Designing a minibinder against the plasmid replication protein C C-terminal domain-containing protein of Palleronia caenipelagi

Target sequence: MAGEVPHSFTPERMMRLASLEMRALIAIETAGADRLGPVDFYNAAVHMRSHLGISTHAWTEALDVMGPDSSWLAVFLLDANRDHPETPVRNPGGALRAMTRRSAEGRLNLLGSLIRLARRREAEARVEPCP

Starting binder: QRAREIAREYRRRAFRLLARIARLLKKRIRRALRRRDDDDDDDDDDDDDDARRIKRLKKKYRAAIKYLRENFPEEYRRYRRRRRDRDDDDDDDQ

Computed backbone of the complex, before any changes:
């Protein structure tokens, strides 16, 4: 995995954290390969940012400022939070640009966001054993 | 009941995205095949890259179709019926 994602977040765990759309995109990118790798997450994020209407300019700027690993993780996270019942993401392109600015200022905490997502997914699993 | 309705909505969104991706992959494959036939120029080194790219696109397309069949069987059957009626074109390859 990328250097920004701790070892406890295996590729399989990341798949469980993803939105349904993102999970499917990653599966297609592996194309039947046995292992998930960062390139699969990156390529899926490229499709997702386009699907979300994030401009090529915003994507290129993210890549320039924070690198490919942080950029795919940023898109991964903003997509997963798109369905957040309290704080939905209304402007994905603006959200990515804001994250890019925060990264440039040394104020972006992607790991913290990933941990919060993981906690939310765990809480959802406990409440939703109903079929 | 609201939780089930939301889950159905998310499932529909995921299906629509994947169906769109499959269509785009199919179009890219078709365009790449046409370009290879038309484009007799430039740089021969690109031929190996084009062939590899087409193979990769076909593999992704097959994976997307397999995913739709396995994970969205009812939606996929309805989707196939509508597209067959509109002709959207596996016939071009056959």
């Amino acid at each position: 995995m990328a250097g920004e994602v701790p070892h406890s977040f295996t590729p399989e765990r990341m798949m469980r954290l993803a939105s349904l759309e993102m999970r499917a995109l990653i599966a297609i990118e592996t194309a039947g390969a046995d292992r998930l790798g960062p390139v699969d997450f990156y390529n899926a994020a490229v499709h997702m940012r386009s699907h979300l209407g994030i401009s090529t300019h915003a994507w290129t700027e993210a890549l320039d400022v924070m690198g490919p690993d942080s950029s795919w993780l940023a898109v991964f996270l903003l997509d997963a939070n798109r369905d957040h019942p309290e704080t939905p993401v209304r402007n994905p392109g603006g959200a990515l640009r804001a994250m890019t600015r925060r990264s440039a200022e040394g104020r972006l905490n992607l790991l913290g966001s990933l941990i919060r997502l993981a906690r939310r997914r765990e809480a959802e699993a406990r409440v939703e054993p109903c079929p | 009941q609201r939780a089930r309705e939301i889950a159905r909505e998310y499932r529909r969104r995921a299906f629509r995205l994947l169906a769109r991706i499959a269509r785009l992959l199919k179009k890219r494959i078709r365009r790449a095949l046409r370009r290879r036939d038309d484009d007799d120029d430039d740089d021969d080194d690109d031929d190996d890259d084009d062939a590899r790219r087409i193979k990769r696109l076909k593999k992704k397309y097959r994976a997307a179709i397999k995913y739709l069949r396995e994970n969205f069987p009812e939606e996929y059957r309805r989707y196939r019926r509508r597209r067959r009626d509109r002709d959207d074109d596996d016939d071009d390859d056959q």

Every structure and binding outcome described here was predicted by computation rather than measured.

Step 1. The Y10N and L17I mutant looked like a setback for predicted binding. Binder Y10, in a loop, had rested on target D83, while L17, in helix 2, had packed against target E21, L25 and H51. Asparagine offers less surface than tyrosine, and isoleucine branches closer to the backbone than leucine. Either might have spoiled the fit, but the variant could not be placed reliably on the target.

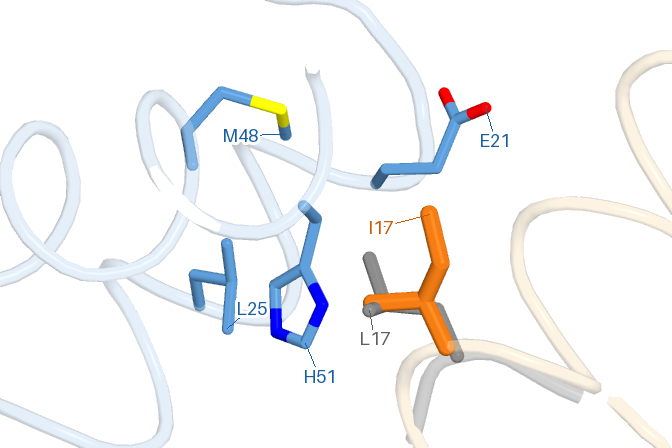
Binder swap L17I beside target E21, L25, M48 and H51, with the old side chain gray, the new one orange and target residues blue. The close-ups each come from a single predicted structure, whose polar contacts are dashed; only those that persist from model to model count as bonds in the text.

Step 2. The binder bearing L17N and Y67K was predicted to stick less well than the incumbent, still the starting design. Y67, in binder helix 3, had lain against target A24 and A27. No dependable complex emerged. Both swaps put polar groups where largely nonpolar side chains had packed, and burying such groups costs them their contact with water.

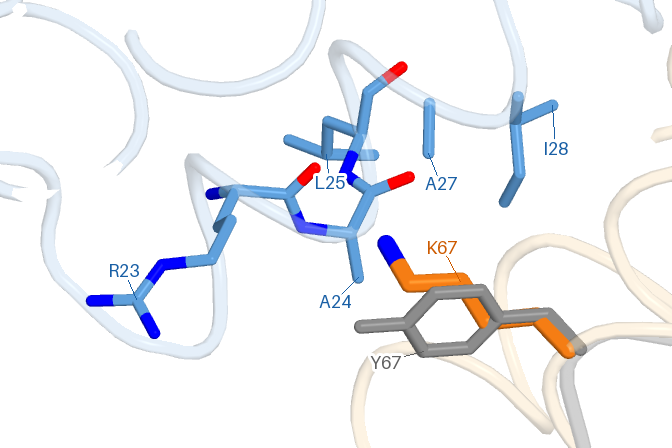
Binder swap Y67K, laid onto the earlier pose, near target A24, A27 and I28.

Step 3. The model suggested that Y10H and L17K left affinity lower than before. The binder's position again became uncertain. Lysine might have paired with target E21, but it also brought a charge toward the greasy target L25. All the variants so far had replaced binder L17, hinting that it mattered, although each carried a second swap.

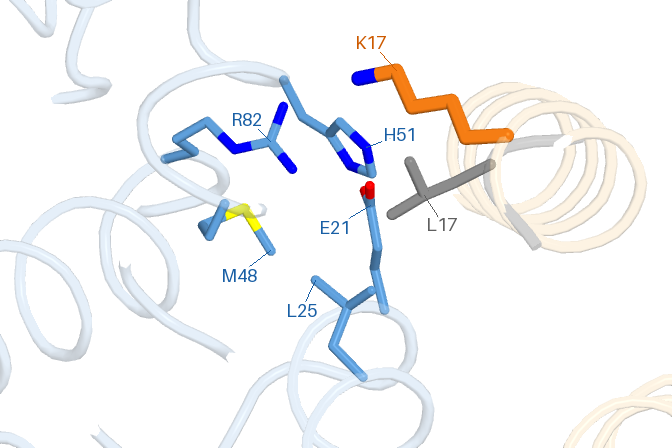
Binder swap L17K among target E21, L25, M48, H51 and R82.

Step 4. Once I21V and K59A were in the sequence, predicted affinity was much higher. In binder helix 2, I21 had only grazed target L25 and H47, whereas the smaller valine packed against H47. In helix 3, alanine kept the lysine's contact with target A31. Binder L18 also reached target L25, and binder R56 formed hydrogen bonds to the backbone of target E29 and A31, although contacts with target L20 and A27 were lost. Trimming the side chains may have let the helices settle better. Both swaps entered the incumbent.

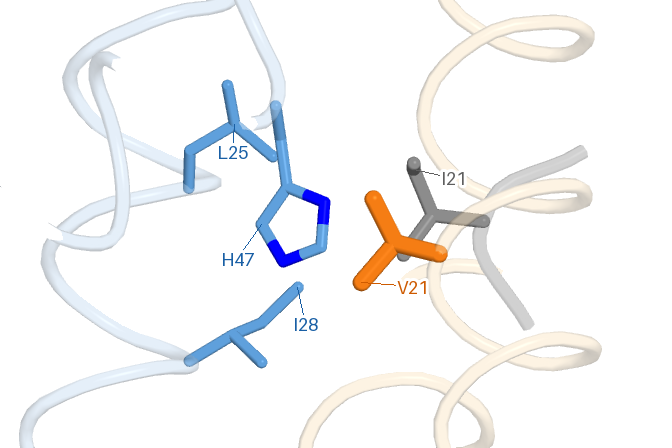
Binder swap I21V beside target L25, I28 and H47.

Step 5. E9F with Y67I was expected to improve binding. Binder position 9, in helix 1, made no lasting target contact before or after. Position 67 traded tyrosine's contact with target A24 for isoleucine's with target I28, a natural pairing of aliphatic side chains. Binder V21 also reached I28, and the backbone of binder A14 gained a hydrogen bond to target E21, while binder L18 slipped off target L25. The contacts pointed toward Y67I, but its effect was not isolated. Both swaps were carried forward.

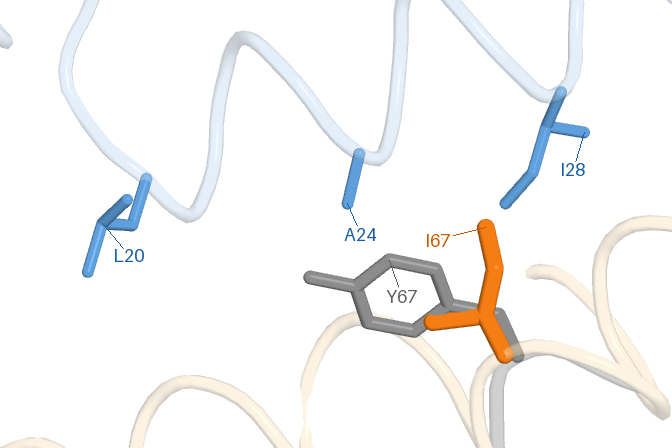
Binder swap Y67I near target L20, A24 and I28.

Step 6. Computationally, the binder carrying R13Y and L17F bound far less favorably than the incumbent. R13, in a binder loop, had formed salt bridges with target E21 and D83. Tyrosine gave these up to pack against and hydrogen-bond with target H51. Phenylalanine kept the leucine's partners and added target M48, but binder V21 moved from target I28 to L25, and the A14 hydrogen bond vanished. The two rings may have gained local contacts at the expense of the wider fit.

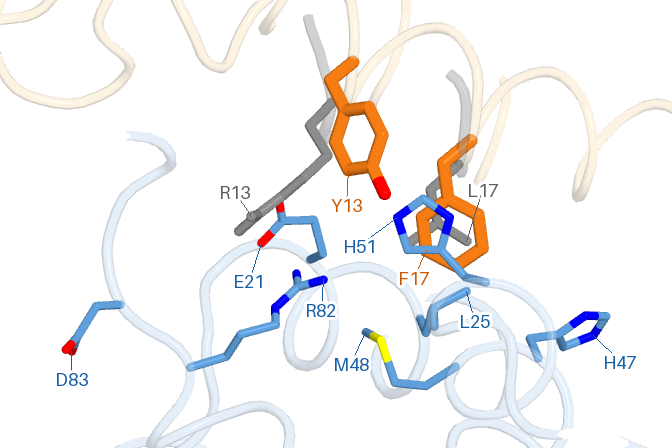
Binder swaps L17F and R13Y near target E21, L25, M48, H51 and D83.

Step 7. The R20M and I67M mutant looked like a step backward in predicted binding. Binder position 20, in helix 2, only brushed the target with either side chain. Methionine at 67 touched target A24 as well as I28, but binder R13, A14 and L18 lost their packing on target R82, E21 and A24, respectively. Flexible methionine may have braced the interface less well than isoleucine, though R20M could also have contributed.

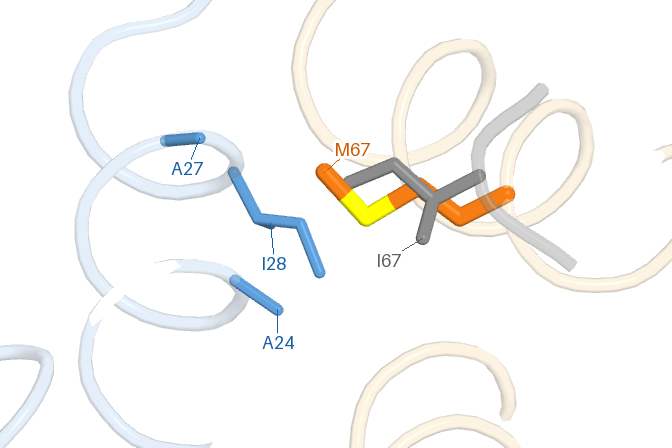
Binder swap I67M beside target A24, A27 and I28.

Step 8. The binder bearing L18E was predicted to stick far less well than the incumbent. L18, in binder helix 2, had packed on target A24, and without it no credible binding arrangement was found. This lone swap gave a clear reading: the site probably needed a nonpolar side chain, since an alanine surface offers a carboxylate nothing to replace the water it sheds.

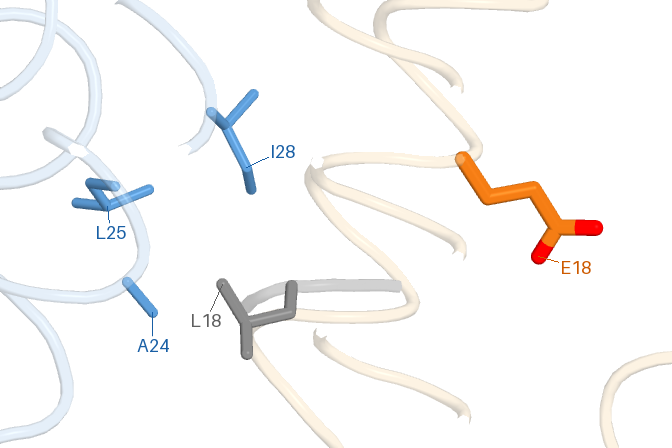
Binder swap L18E, laid onto the earlier pose, near target A24, L25 and I28.

Step 9. The model suggested that R20A and A64G left affinity much lower than before. Binder position 20 lost its faint contact with target H47 and S50. In binder helix 3, A64 had packed against target I28, which glycine scarcely reached. The binder shifted and lost the A14 hydrogen bond. Glycine both removes a packing methyl group and loosens helices, making it a plausible but unproven cause.

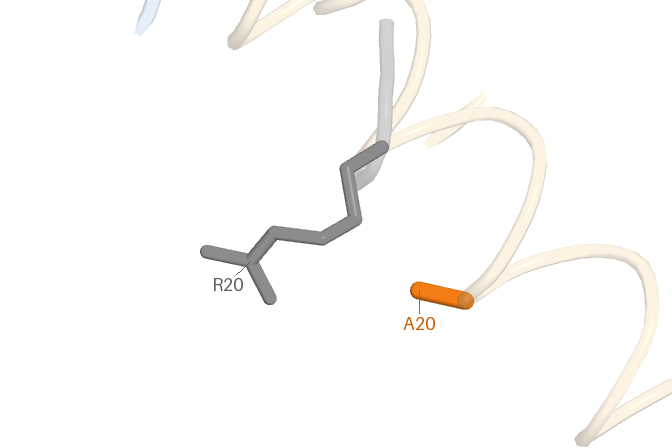
Binder swap R20A, with the old binder laid onto the new pose and no target residue close enough to draw.

Step 10. With A14R and A64Y in the sequence, predicted affinity fell sharply. Binder A14, in helix 2, had sat against target E21, and binder A64 against target I28. The variant had no trustworthy placement. Alanines in direct contact often mark places where two surfaces approach closely, so either large replacement may simply have lacked room.

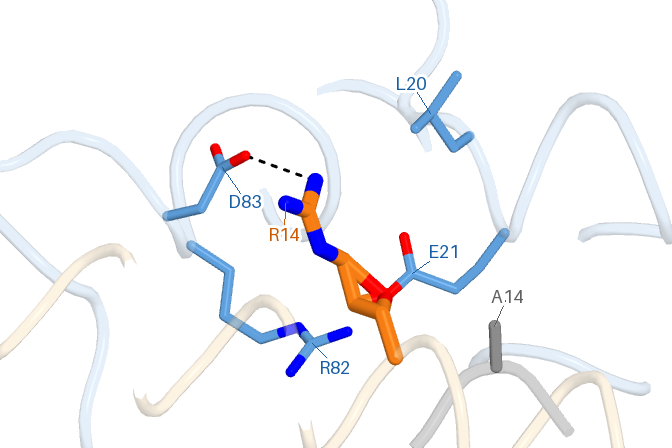
Binder swap A14R near target L20, E21, R82 and D83.

Step 11. R13D was expected to strengthen binding. The binder's arginine had paired with target E21 and D83 but lay near the positive target R82. Aspartate formed a salt bridge with R82 and both packed against and hydrogen-bonded to target H51, at the price of sitting near the negative E21. Binder Y10 moved from target D83 onto L20 and E21, and the backbone hydrogen bond to E21 passed from binder A14 to R11. This patch of mixed charge apparently suited a short acid and the rearranged loop better. The swap joined the incumbent.

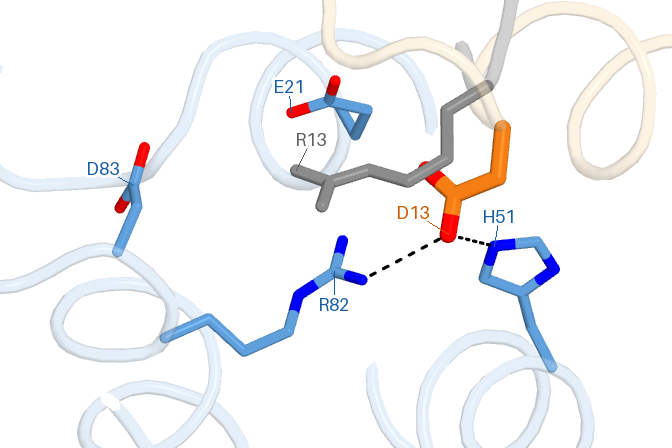
Binder swap R13D among target E21, H51, R82 and D83.

Step 12. Computationally, the binder carrying A63W bound much less favorably than the incumbent. A63, in binder helix 3, had packed on target I28. With tryptophan there, the complex could not be modelled with confidence, probably because the large ring did not fit a space that a methyl group had filled.

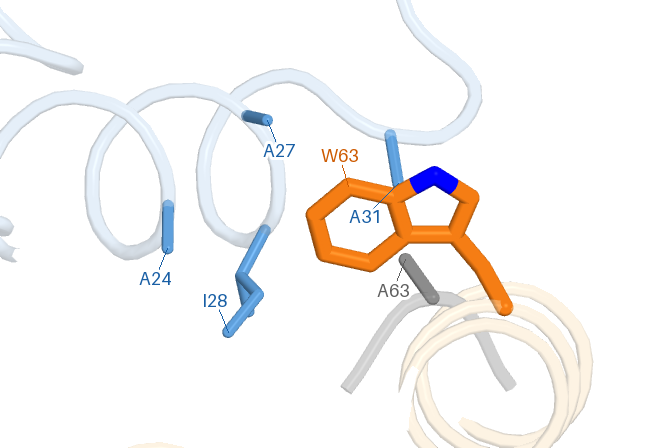
Binder swap A63W, laid onto the earlier pose, near target A24, A27, I28 and A31.

Step 13. The A59Y mutant looked like a wash for predicted binding. Tyrosine kept the binder's contact with target A31 and added G32. This target loop seemed to leave room for a ring without rewarding it, and the incumbent kept its alanine.

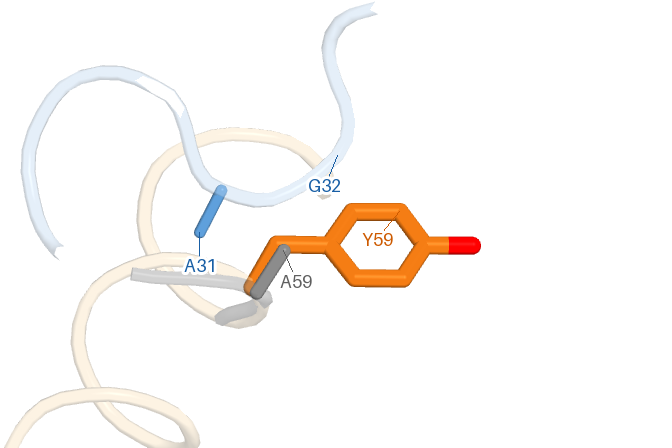
Binder swap A59Y beside target A31 and G32.

Step 14. The binder bearing D13R and A59K was predicted to stick less well than the incumbent. Both swaps restored starting residues. Arginine regained its salt bridges with target E21 and D83, but gave up H51 and again met the like charge of R82. Lysine touched target G32 instead of A31. The binder shifted, undoing the Y10 and R11 contacts gained in step 11. This agreed with the earlier preference for aspartate, though the lysine's share remained unknown.

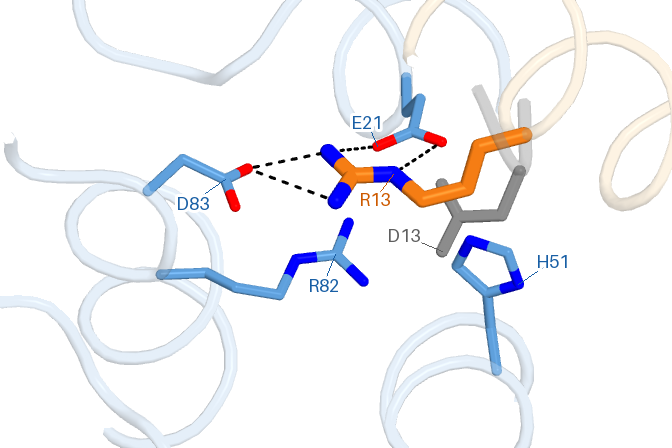
Binder swap D13R among target E21, H51, R82 and D83.

Step 15. The model suggested that L18S and A63I left affinity far lower than before. Binder L18 had by then covered target A24 and L25, and binder A63 had touched target I28. No convincing complex was obtained. Serine stripped away nonpolar surface while isoleucine added bulk at a seemingly tight spot, echoing steps 8 and 12, so either could have been responsible.

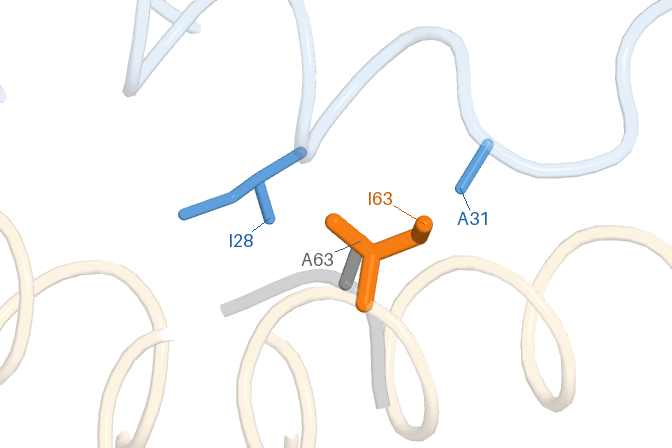
Binder swap A63I near target I28 and A31.

Step 16. Once R16M and A59V were in the sequence, predicted affinity was essentially unchanged. R16, in binder helix 2, had skimmed target H51, and methionine made no persistent contact. Valine still rested on target A31. Binder R56 lost its hydrogen bonds and binder A63 its contact with target I28, and the contacts did not explain why this cost so little. Neither swap was kept.

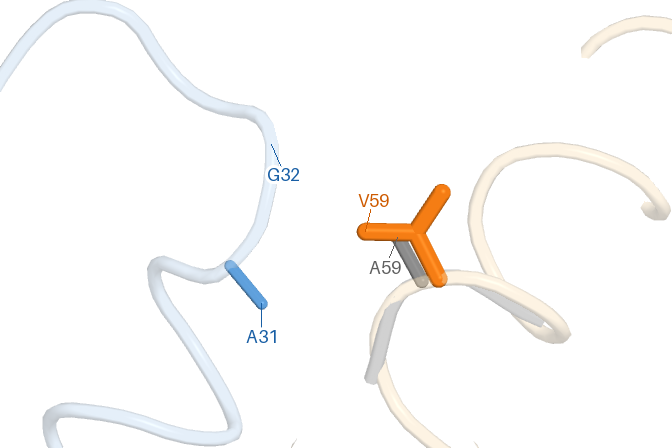
Binder swap A59V beside target A31 and G32.

The best design was the incumbent from step 11, carrying E9F, R13D, I21V, K59A and Y67I. It had a confidently modelled interface and was predicted to bind far better than the start.

Final binder: QRAREIARFYRRDAFRLLARVARLLKKRIRRALRRRDDDDDDDDDDDDDDARRIKRLKAKYRAAIKILRENFPEEYRRYRRRRRDRDDDDDDDQ

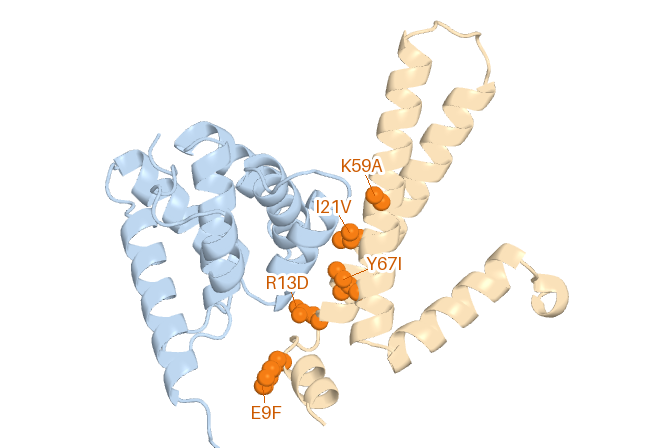
The final complex, with the target pale blue, the binder pale orange and side chains that differ from the start shown as orange spheres.

The predictions favored nonpolar cover over target A24, L25 and I28. On the binder, that meant leucines at 17 and 18, valine at 21, which also met target H47, and isoleucine at 67. Alanine suited binder positions 63 and 64 against target I28, and position 14 against target E21. Much of this evidence came from paired swaps, with the clearest support at 18 and 63.

Around that core, the predictions favored aspartate at binder position 13, facing target H51 and R82. In the final model, binder R11 formed salt bridges with target E21, D79 and D83, and binder K60 with target E29, while binder R56 hydrogen-bonded to the target backbone, although none of these was swapped. Binder position 59 tolerated uncharged residues of varied size. The changes to avoid, by these predictions, were polar or charged groups in the nonpolar core, any tested replacement of binder L17, bulk at binder positions 14, 63 or 64, and glycine at 64.